# Substitutions in a minibinder against a Calicophoron daubneyi protein

Our target was the lipocalin/cytosolic fatty-acid binding domain-containing protein from Calicophoron daubneyi.

Target sequence: MSKFAGTWKFVSNENLEELLTAIGMNEDFIAKSRDDKPTMIIAVSDNDIHMRTEGWTGNLDENLTFDVCSEHKLPSGETYQVTITKESDTRMKAVFTGTATPGHTIYEIRGNELHVSTTAGGVTGKSIFVKS

Starting binder: SAEEELEKLMNKYEKYFEIFEKFDLTPEEQKIVKKEAKKAKKDLLKFIKKLIEIYNDKELKEVYEEVQEADNLGDVEVGFYELKLVLKKIKKRQ

Co-folded model of the target and the binder:
Amino acid sequence: MSKFAGTWKFVSNENLEELLTAIGMNEDFIAKSRDDKPTMIIAVSDNDIHMRTEGWTGNLDENLTFDVCSEHKLPSGETYQVTITKESDTRMKAVFTGTATPGHTIYEIRGNELHVSTTAGGVTGKSIFVKS
Amino acid sequence: SAEEELEKLMNKYEKYFEIFEKFDLTPEEQKIVKKEAKKAKKDLLKFIKKLIEIYNDKELKEVYEEVQEADNLGDVEVGFYELKLVLKKIKKRQ
């Protein structure tokens, strides 16, 4: 079983509002995100990964193949491209482009914690989850 | 199709996945998801075993073994999504 696989419960975030502002999210979205305590569900089979986030701000549900660029849609209808790379058994990086604020997200396993750091618009926001 | 049957099975447990995914569960909710995890695990294992008989696929066997070790509804939910990934790959080979 992949170390990323699991249901990951929210612990904390840092710099989330600054990140959301930097990538152009509106005030209503940011206000909802302030109180959001999302759950991440990650499933992995060989080179395929399913990533789902459940929360107040909406649900994200995506299938990716490691090292394969794919196109995805935001709820707004705006499209973007993402390529996710497995850097180690405990670290993977998703690079997103084709948006106004390109950037990347680092997913890192530290014991029973999943550390998620997104850098876009010159700002880095971080979230920590614990395996349920 | 196998994918449609999987979706129907997932929908049967959808509300319990939603309860499990909440930040905080009440003691009653904890009791309910524990009960439903046992049911969902049994249903999922039975379904995967049926698929193994049809496709004889290594990845199906790997998912089966992982689900056998499931301890809670979240583990079973992950198993459902892993099976979905495997079925999509099997469909592409046909």
């Amino acid at each position: 079983m992949s170390k990323f696989a699991g249901t990951w419960k929210f612990v904390s975030n840092e710099n989330l509002e600054e990140l959301l502002t930097a990538i152009g999210m509106n005030e209503d979205f940011i206000a909802k995100s302030r109180d959001d305590k999302p759950t991440m569900i990650i499933a992995v089979s060989d080179n395929d990964i399913h990533m789902r986030t459940e929360g107040w701000t909406g649900n994200l549900d995506e299938n990716l193949t490691f090292d394969v660029c794919s196109e995805h849609k935001l709820p707004s209808g705006e499209t973007y491209q993402v390529t996710i790379t497995k850097e180690s058994d405990t670290r993977m990086k998703a690079v997103f482009t084709g948006t106004a604020t390109p950037g990347h997200t680092i997913y890192e396993i530290r014991g029973n914690e999943l550390h998620v750091s997104t850098t876009a618009g010159g700002v880095t926001g971080k979230s920590i989850f614990v395996k349920s | 199709s196998a994918e449609e049957e999987l979706e129907k099975l997932m929908n049967k447990y959808e509300k319990y996945f939603e309860i499990f995914e909440k930040f905080d569960l009440t003691p009653e909710e904890q009791k309910i998801v524990k009960k439903e995890a046992k049911k969902a695990k049994k249903d999922l294992l039975k379904f995967i075993k049926k698929l193994i008989e049809i496709y004889n696929d290594k990845e199906l066997k790997e998912v089966y073994e992982e689900v056998q070790e499931a301890d809670n509804l979240g583990d079973v939910e992950v198993g459902f999504y892993e099976l979905k990934l495997v079925l999509k790959k099997i469909k592409k080979r046909q």

Every structure and every change in binding you will meet here was computed, and none was measured.

## 1. E59D

We begin on the binder's third helix, where Glu59, here shortened to aspartate, had hydrogen-bonded to the target's Ser45 and sat near its Asp46. Predicted binding was essentially unchanged, so the starting design stayed. Asp59 lost the hydrogen bond and still faced a like charge. Binder Lys89 left target Ser45 and Asp48 for a salt bridge with Asp46, perhaps compensating.

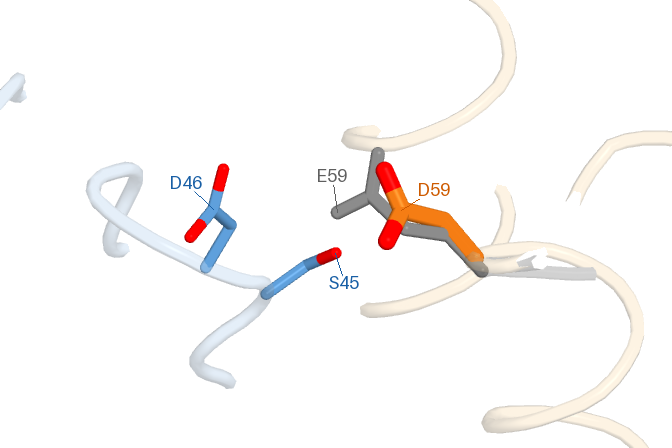
E59D beside target Ser45 and Asp46, with the old side chain gray, the new one orange and target residues blue. Throughout, dashed lines are the polar contacts of just the one model drawn; the text follows the consensus of the predictions, so the two can differ.

## 2. E82L+K89I

On the binder's fourth helix, Glu82 had rested against target Ala43, while Lys89 bonded to target Ser45 and Asp48. Making both hydrophobic was predicted to weaken binding greatly, and the pair was dropped. The binder could no longer be placed reliably. Losing lysine's polar contacts is one possible cause, but either substitution could be responsible.

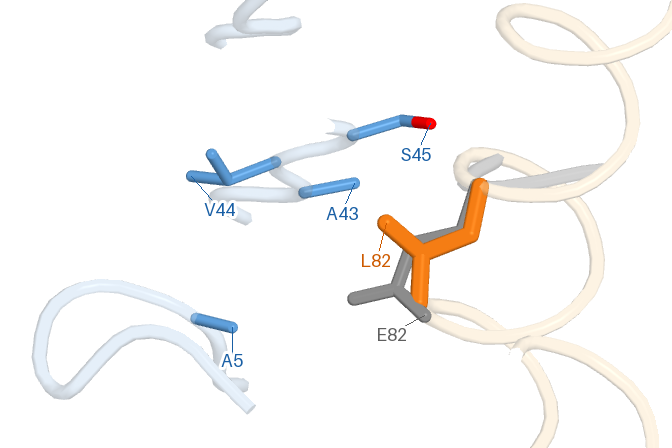
E82L laid onto the earlier design's pose, near target Ala5, Ala43, Val44 and Ser45.

## 3. L85I

Between those positions, binder Leu85 lay against the target's Val44, Ser45, Asp48, Ile49 and His50. With isoleucine there, the design was more likely to bind, by the model, and became the best design so far. Ile85 reached target Ala43 while leaving Val44 and His50, and binder Glu82 gained a hydrogen bond to Val44's backbone. Isoleucine branches closer to the backbone, which may have fitted these strands better.

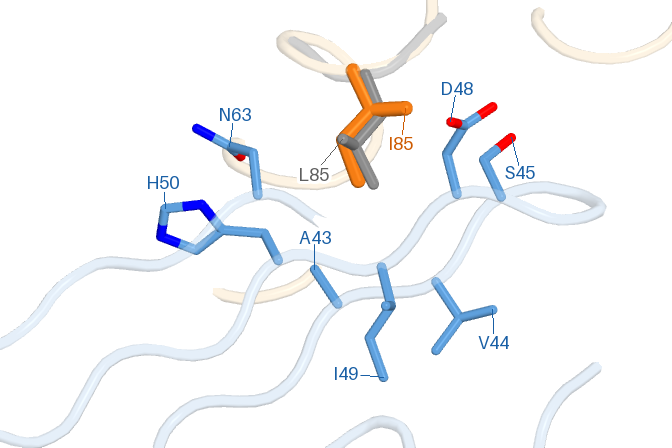
L85I among target Ala43, Val44, Ser45, Asp48, Ile49 and His50.

## 4. A37G

What about glycine in place of Ala37, on the binder's second helix, which had no lasting contact with the target? It was predicted to destabilize the complex severely and was discarded. No dependable binding arrangement emerged. Contacts cannot explain this, though glycine's flexibility may have loosened the helix.

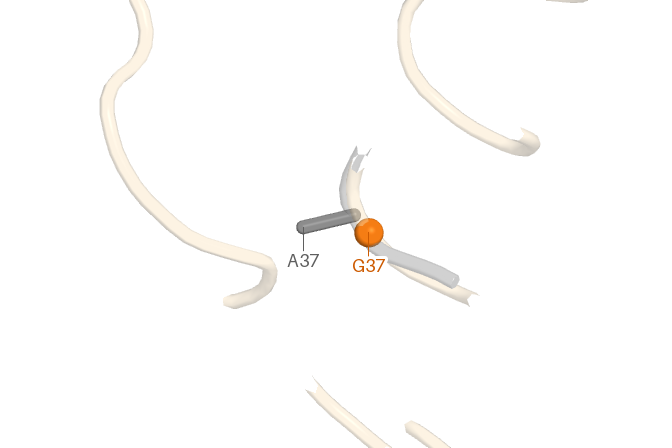
A37G, with no target residue near enough to draw.

## 5. E21N+V78Q

On the binder's first helix, Glu21 touched target Ile41 and Glu54 and made a backbone hydrogen bond with Thr39. On the fourth, Val78 covered target Gly6 and Ala43. Turning both into amides left the design far less likely to bind, by the model, and neither was kept. The binder's placement became uncertain. Glutamine may have been too long and polar for valine's spot, although that was never tested alone.

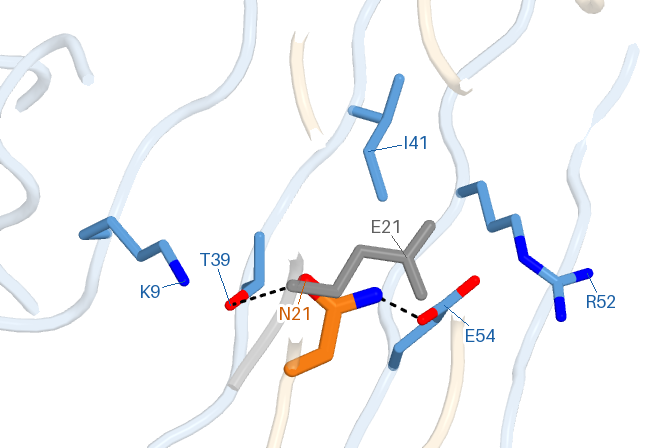
E21N near target Thr39, Ile41, Arg52 and Glu54.

## 6. E66M+K89E

Next, methionine replaced Glu66, on the binder's third helix against target Met1, and glutamate replaced binder Lys89, which bonded to target Asp48 and the Ser45 backbone. The prediction was much weaker binding, so this design was set aside. It gave no trustworthy pose. A new acid beside target Asp46 and Asp48 would plausibly be repelled, but methionine's share is unknown.

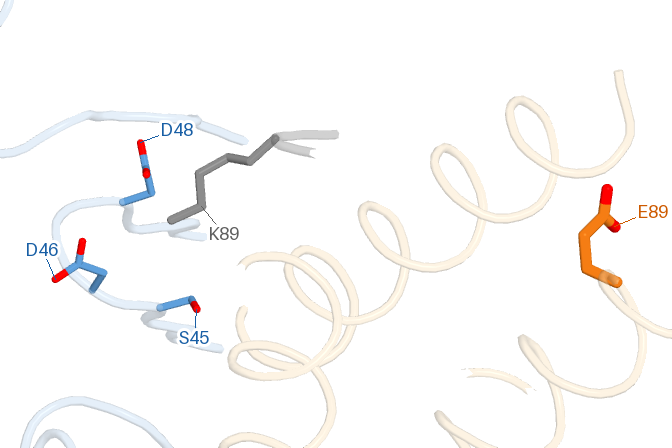
K89E laid onto the earlier design's pose, beside target Ser45, Asp46 and Asp48.

## 7. E59L+E66D

Binder Glu59, hydrogen-bonded to target Ser45 and close to Asp46, now became leucine, while binder Glu66, against target Met1, became aspartate. Together they were predicted to strengthen binding, and both joined L85I in the best design so far. Leu59 packed against Asp46, Asp66 still touched Met1, and binder Lys89 added a salt bridge to Asp46. Relieving repulsion may have outweighed the hydrogen bonds lost nearby, but we cannot credit either substitution alone.

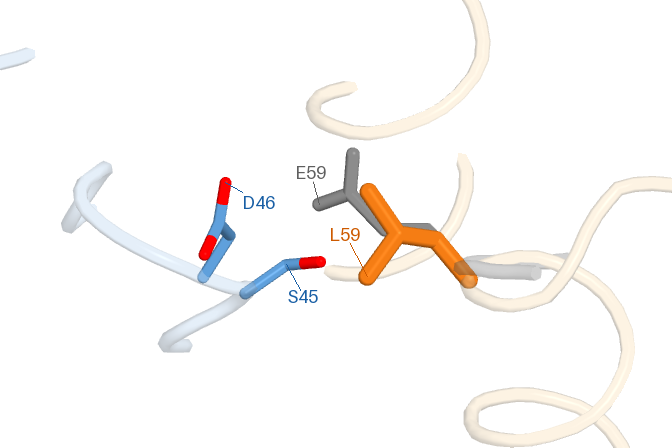
E59L beside target Ser45 and Asp46.

## 8. K89A

Binder Lys89 now paired with the target's Asp46 and Asp48. Trimming it to alanine was predicted to destabilize the complex greatly, so lysine stayed. Ala89 had no persistent contact with the target. Because this substitution came alone, it suggests that a positive charge reaching those aspartates mattered a great deal.

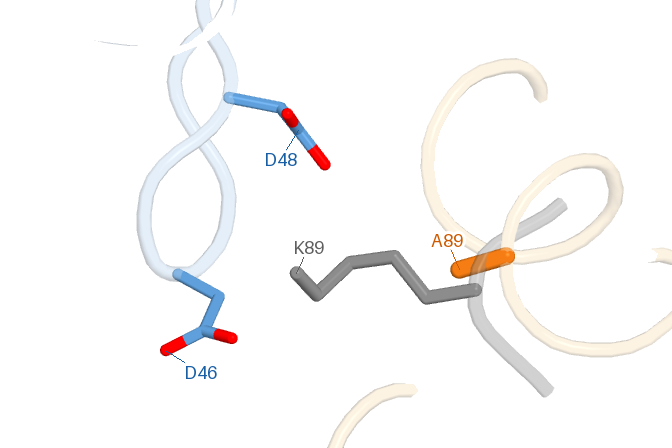
K89A facing target Asp46 and Asp48.

## 9. F20K+Y81H

Consider two of the binder's aromatic residues. Phe20 lay against target Thr7, Lys9 and Ser132, while Tyr81 lay across target Ile41, His50 and Arg52, hydrogen-bonding to the arginine. With lysine and histidine in their respective places, the model made binding far less likely, and the originals stayed. Lys20 only grazed Thr7 and Ser132, and His81 lost Arg52. Reduced packing or a positive charge near Lys9 could have contributed.

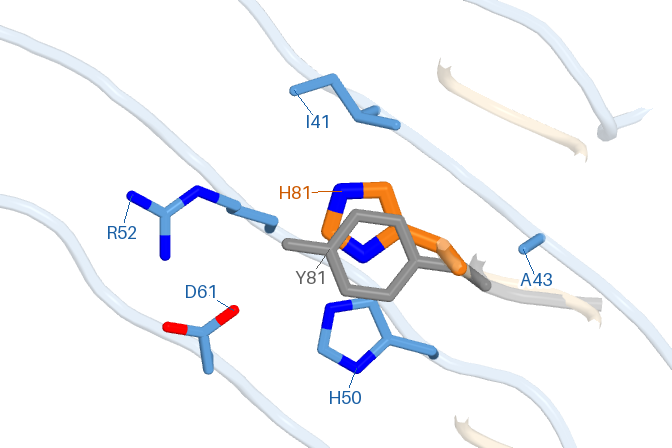
Y81H near target Ile41, His50 and Arg52.

## 10. F20Y

This design added a hydroxyl to binder Phe20, which, besides its packing, made a backbone hydrogen bond to target Lys9. The complex was predicted to be about as stable, and phenylalanine remained. Tyr20 kept that bond and gained one to target Ser132, but stopped packing against Lys9, apparently an even trade.

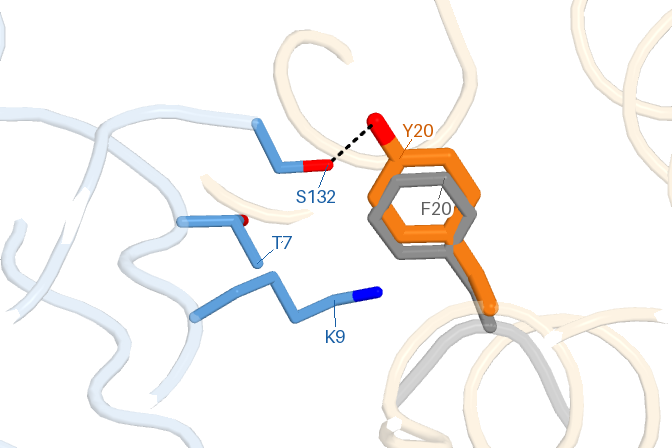
F20Y beside target Thr7, Lys9 and Ser132.

## 11. E21K

In the best design so far, binder Glu21 contacted target Thr39 and Ile41 and formed a salt bridge with Arg52, while lying against negatively charged Glu54. Reversing its charge was predicted to stabilize the complex, and lysine was carried forward. Lys21 packed against target Thr7 and Thr39 and paired with Glu54. Turning that repulsion into attraction probably outweighed losing Arg52.

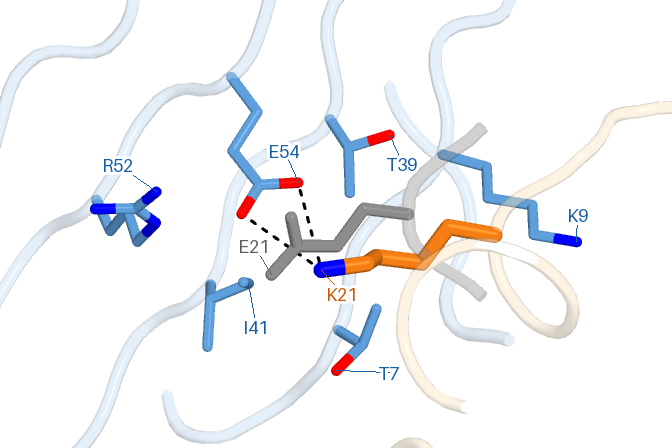
E21K among target Thr7, Thr39, Ile41, Arg52 and Glu54.

## 12. K21Y

Tyrosine then replaced binder Lys21, the partner of target Thr7, Thr39 and Glu54. Predicted binding weakened sharply, and lysine was retained. Tyr21 packed against target Thr39, Ile41 and Glu54 and made a backbone hydrogen bond with Thr39. Those contacts apparently could not replace the salt bridge.

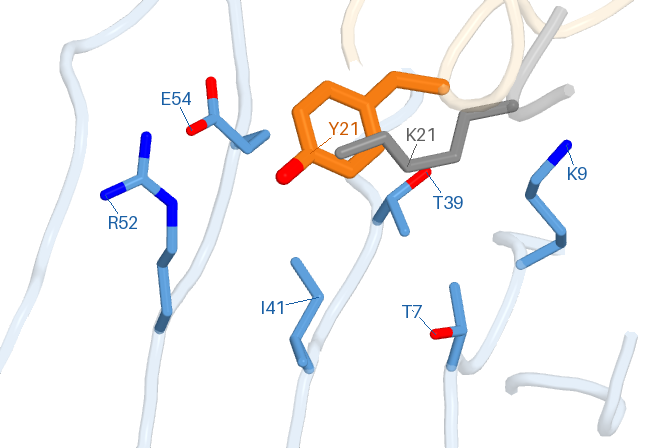
K21Y among target Thr7, Thr39, Ile41 and Glu54.

## 13. E77A

Glu77, on the binder's fourth helix, touched target Ile41 and also sat near Glu54. Alanine there left the design about as likely to bind, by the model, and was not adopted. Ala77 merely brushed target Thr7 and Ile41, while binder Phe17 gained contact with both. Relief from repulsion may have balanced the packing given up.

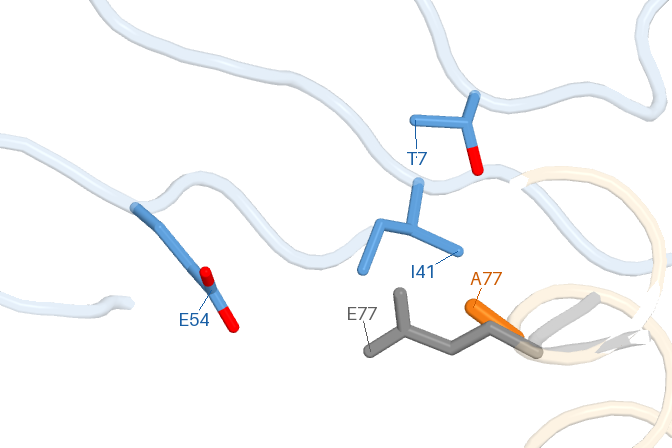
E77A near target Thr7, Ile41 and Glu54.

## 14. F23L+Y81E

Here leucine replaced Phe23, in a binder loop against target Lys37, and glutamate replaced binder Tyr81, over target Ile41, His50 and Arg52. The pair was predicted to weaken binding and was left behind. Leu23 still touched Lys37, while Glu81 formed a salt bridge with Arg52 but lost the ring's packing. That loss is a plausible cause, though Leu23 may have contributed.

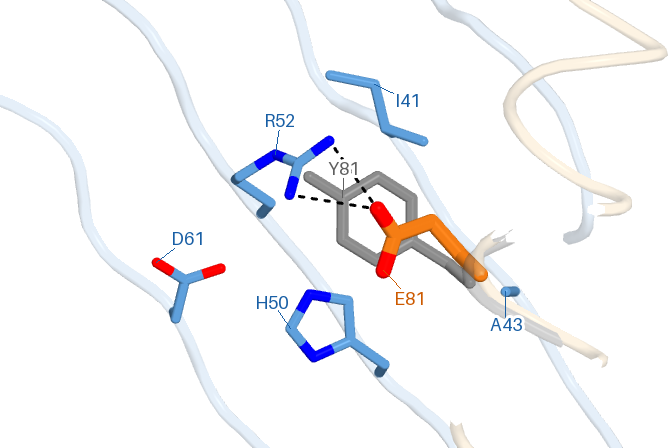
Y81E near target Ile41, His50, Arg52 and Asp61.

## 15. Y81L

What if binder Tyr81, spanning that same patch, alone became leucine? The model predicted a less stable complex, so tyrosine stayed. Leu81 touched target Ala43 and His50 but missed Ile41 and Arg52. Hydrophobicity alone seemed insufficient without tyrosine's reach and hydrogen bond.

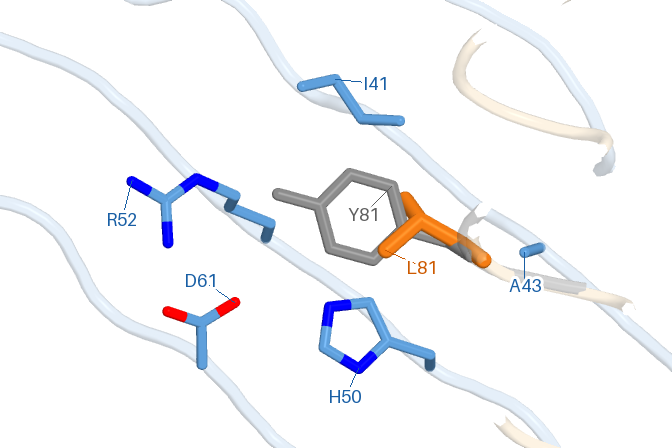
Y81L near target Ile41, Ala43, His50 and Arg52.

## 16. D66F

Binder Asp66, against target Met1, became phenylalanine. This design was much less likely to bind, by the model, and was rejected. Phe66 still touched Met1, while binder Ile85 lost target Val44 and Ile49. The bulky ring may have shifted the binder, but the contacts hardly explain so large an effect.

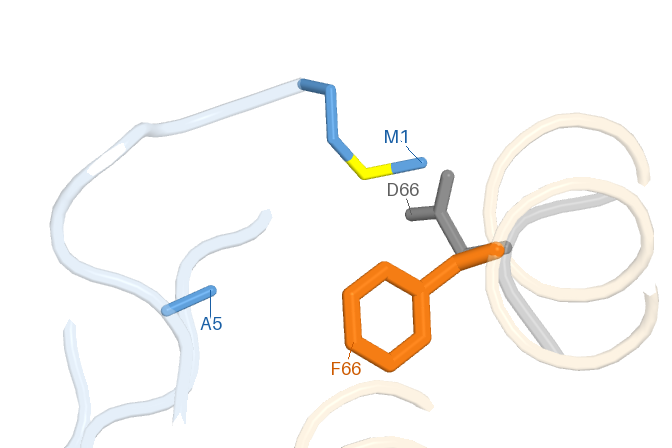
D66F beside target Met1 and Ala5.

## 17. D66H+Y81H

Histidine replaced both binder Asp66, against target Met1, and binder Tyr81, over target Ile41, His50 and Arg52. Binding was predicted to weaken, and neither was kept. His66 retained Met1, while His81 hydrogen-bonded to His50 but lost Ile41 and Arg52. This fits a preference for tyrosine's broader coverage without isolating it.

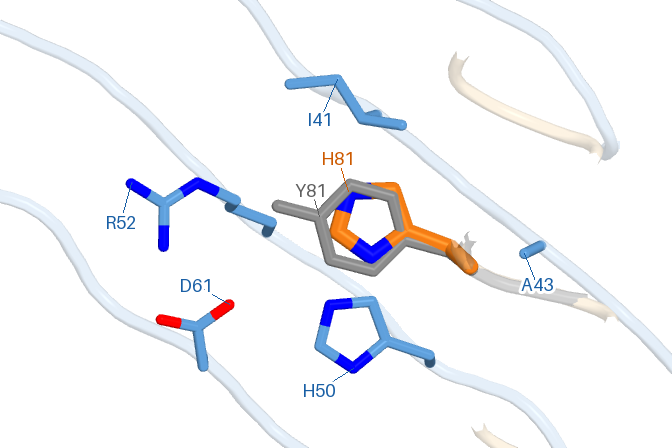
Y81H among target Ile41, Ala43, His50 and Arg52.

## 18. K21L+K89A

Binder Lys21, paired with target Glu54, became leucine, and binder Lys89, paired with target Asp46 and Asp48, became alanine. The substitutions were predicted to destabilize the complex severely, and both lysines stayed. The model found no convincing placement. Neither new side chain can form a salt bridge, a likely reason given the earlier single substitutions at these positions.

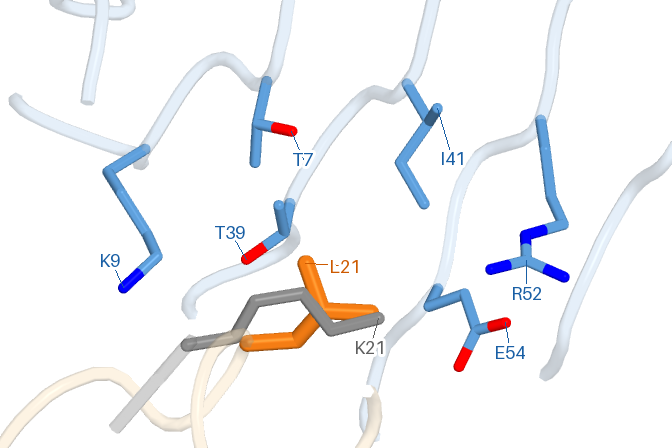
K21L near target Thr7, Thr39 and Glu54.

## What this target wants from a binder

The best design overall carried E21K+E59L+E66D+L85I. By the model, it was far more likely to bind than the starting design, and its interface was confidently predicted.

Final binder: SAEEELEKLMNKYEKYFEIFKKFDLTPEEQKIVKKEAKKAKKDLLKFIKKLIEIYNDKLLKEVYEDVQEADNLGDVEVGFYELKIVLKKIKKRQ

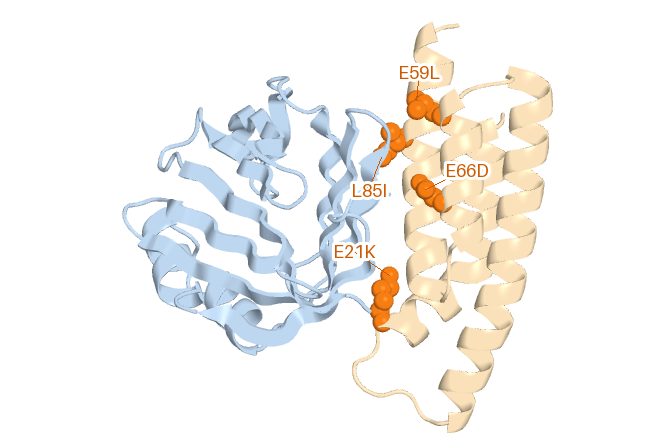
The whole final complex, with the target pale blue, the binder pale orange and side chains that differ from the start as orange spheres.

So what should you take away? The predictions favored positive charges facing the target's acids: binder Lys21 against Glu54, and binder Lys89 against Asp46 and Asp48. On the target's strands, they favored tyrosine at binder position 81, spanning Ile41, His50 and Arg52, and isoleucine over leucine at 85. Binder Leu59 and Asp66 were favored as a pair.

Binder position 20 accepted either phenylalanine or tyrosine, and 77 tolerated alanine. Binder Val78 and Phe23 also sat in the interface, though neither was changed alone.

The predictions argued against removing either of those lysines, shrinking binder Tyr81, or putting phenylalanine at 66. They also disfavored glycine at binder position 37, a reminder that a helix may matter even where it does not touch the target.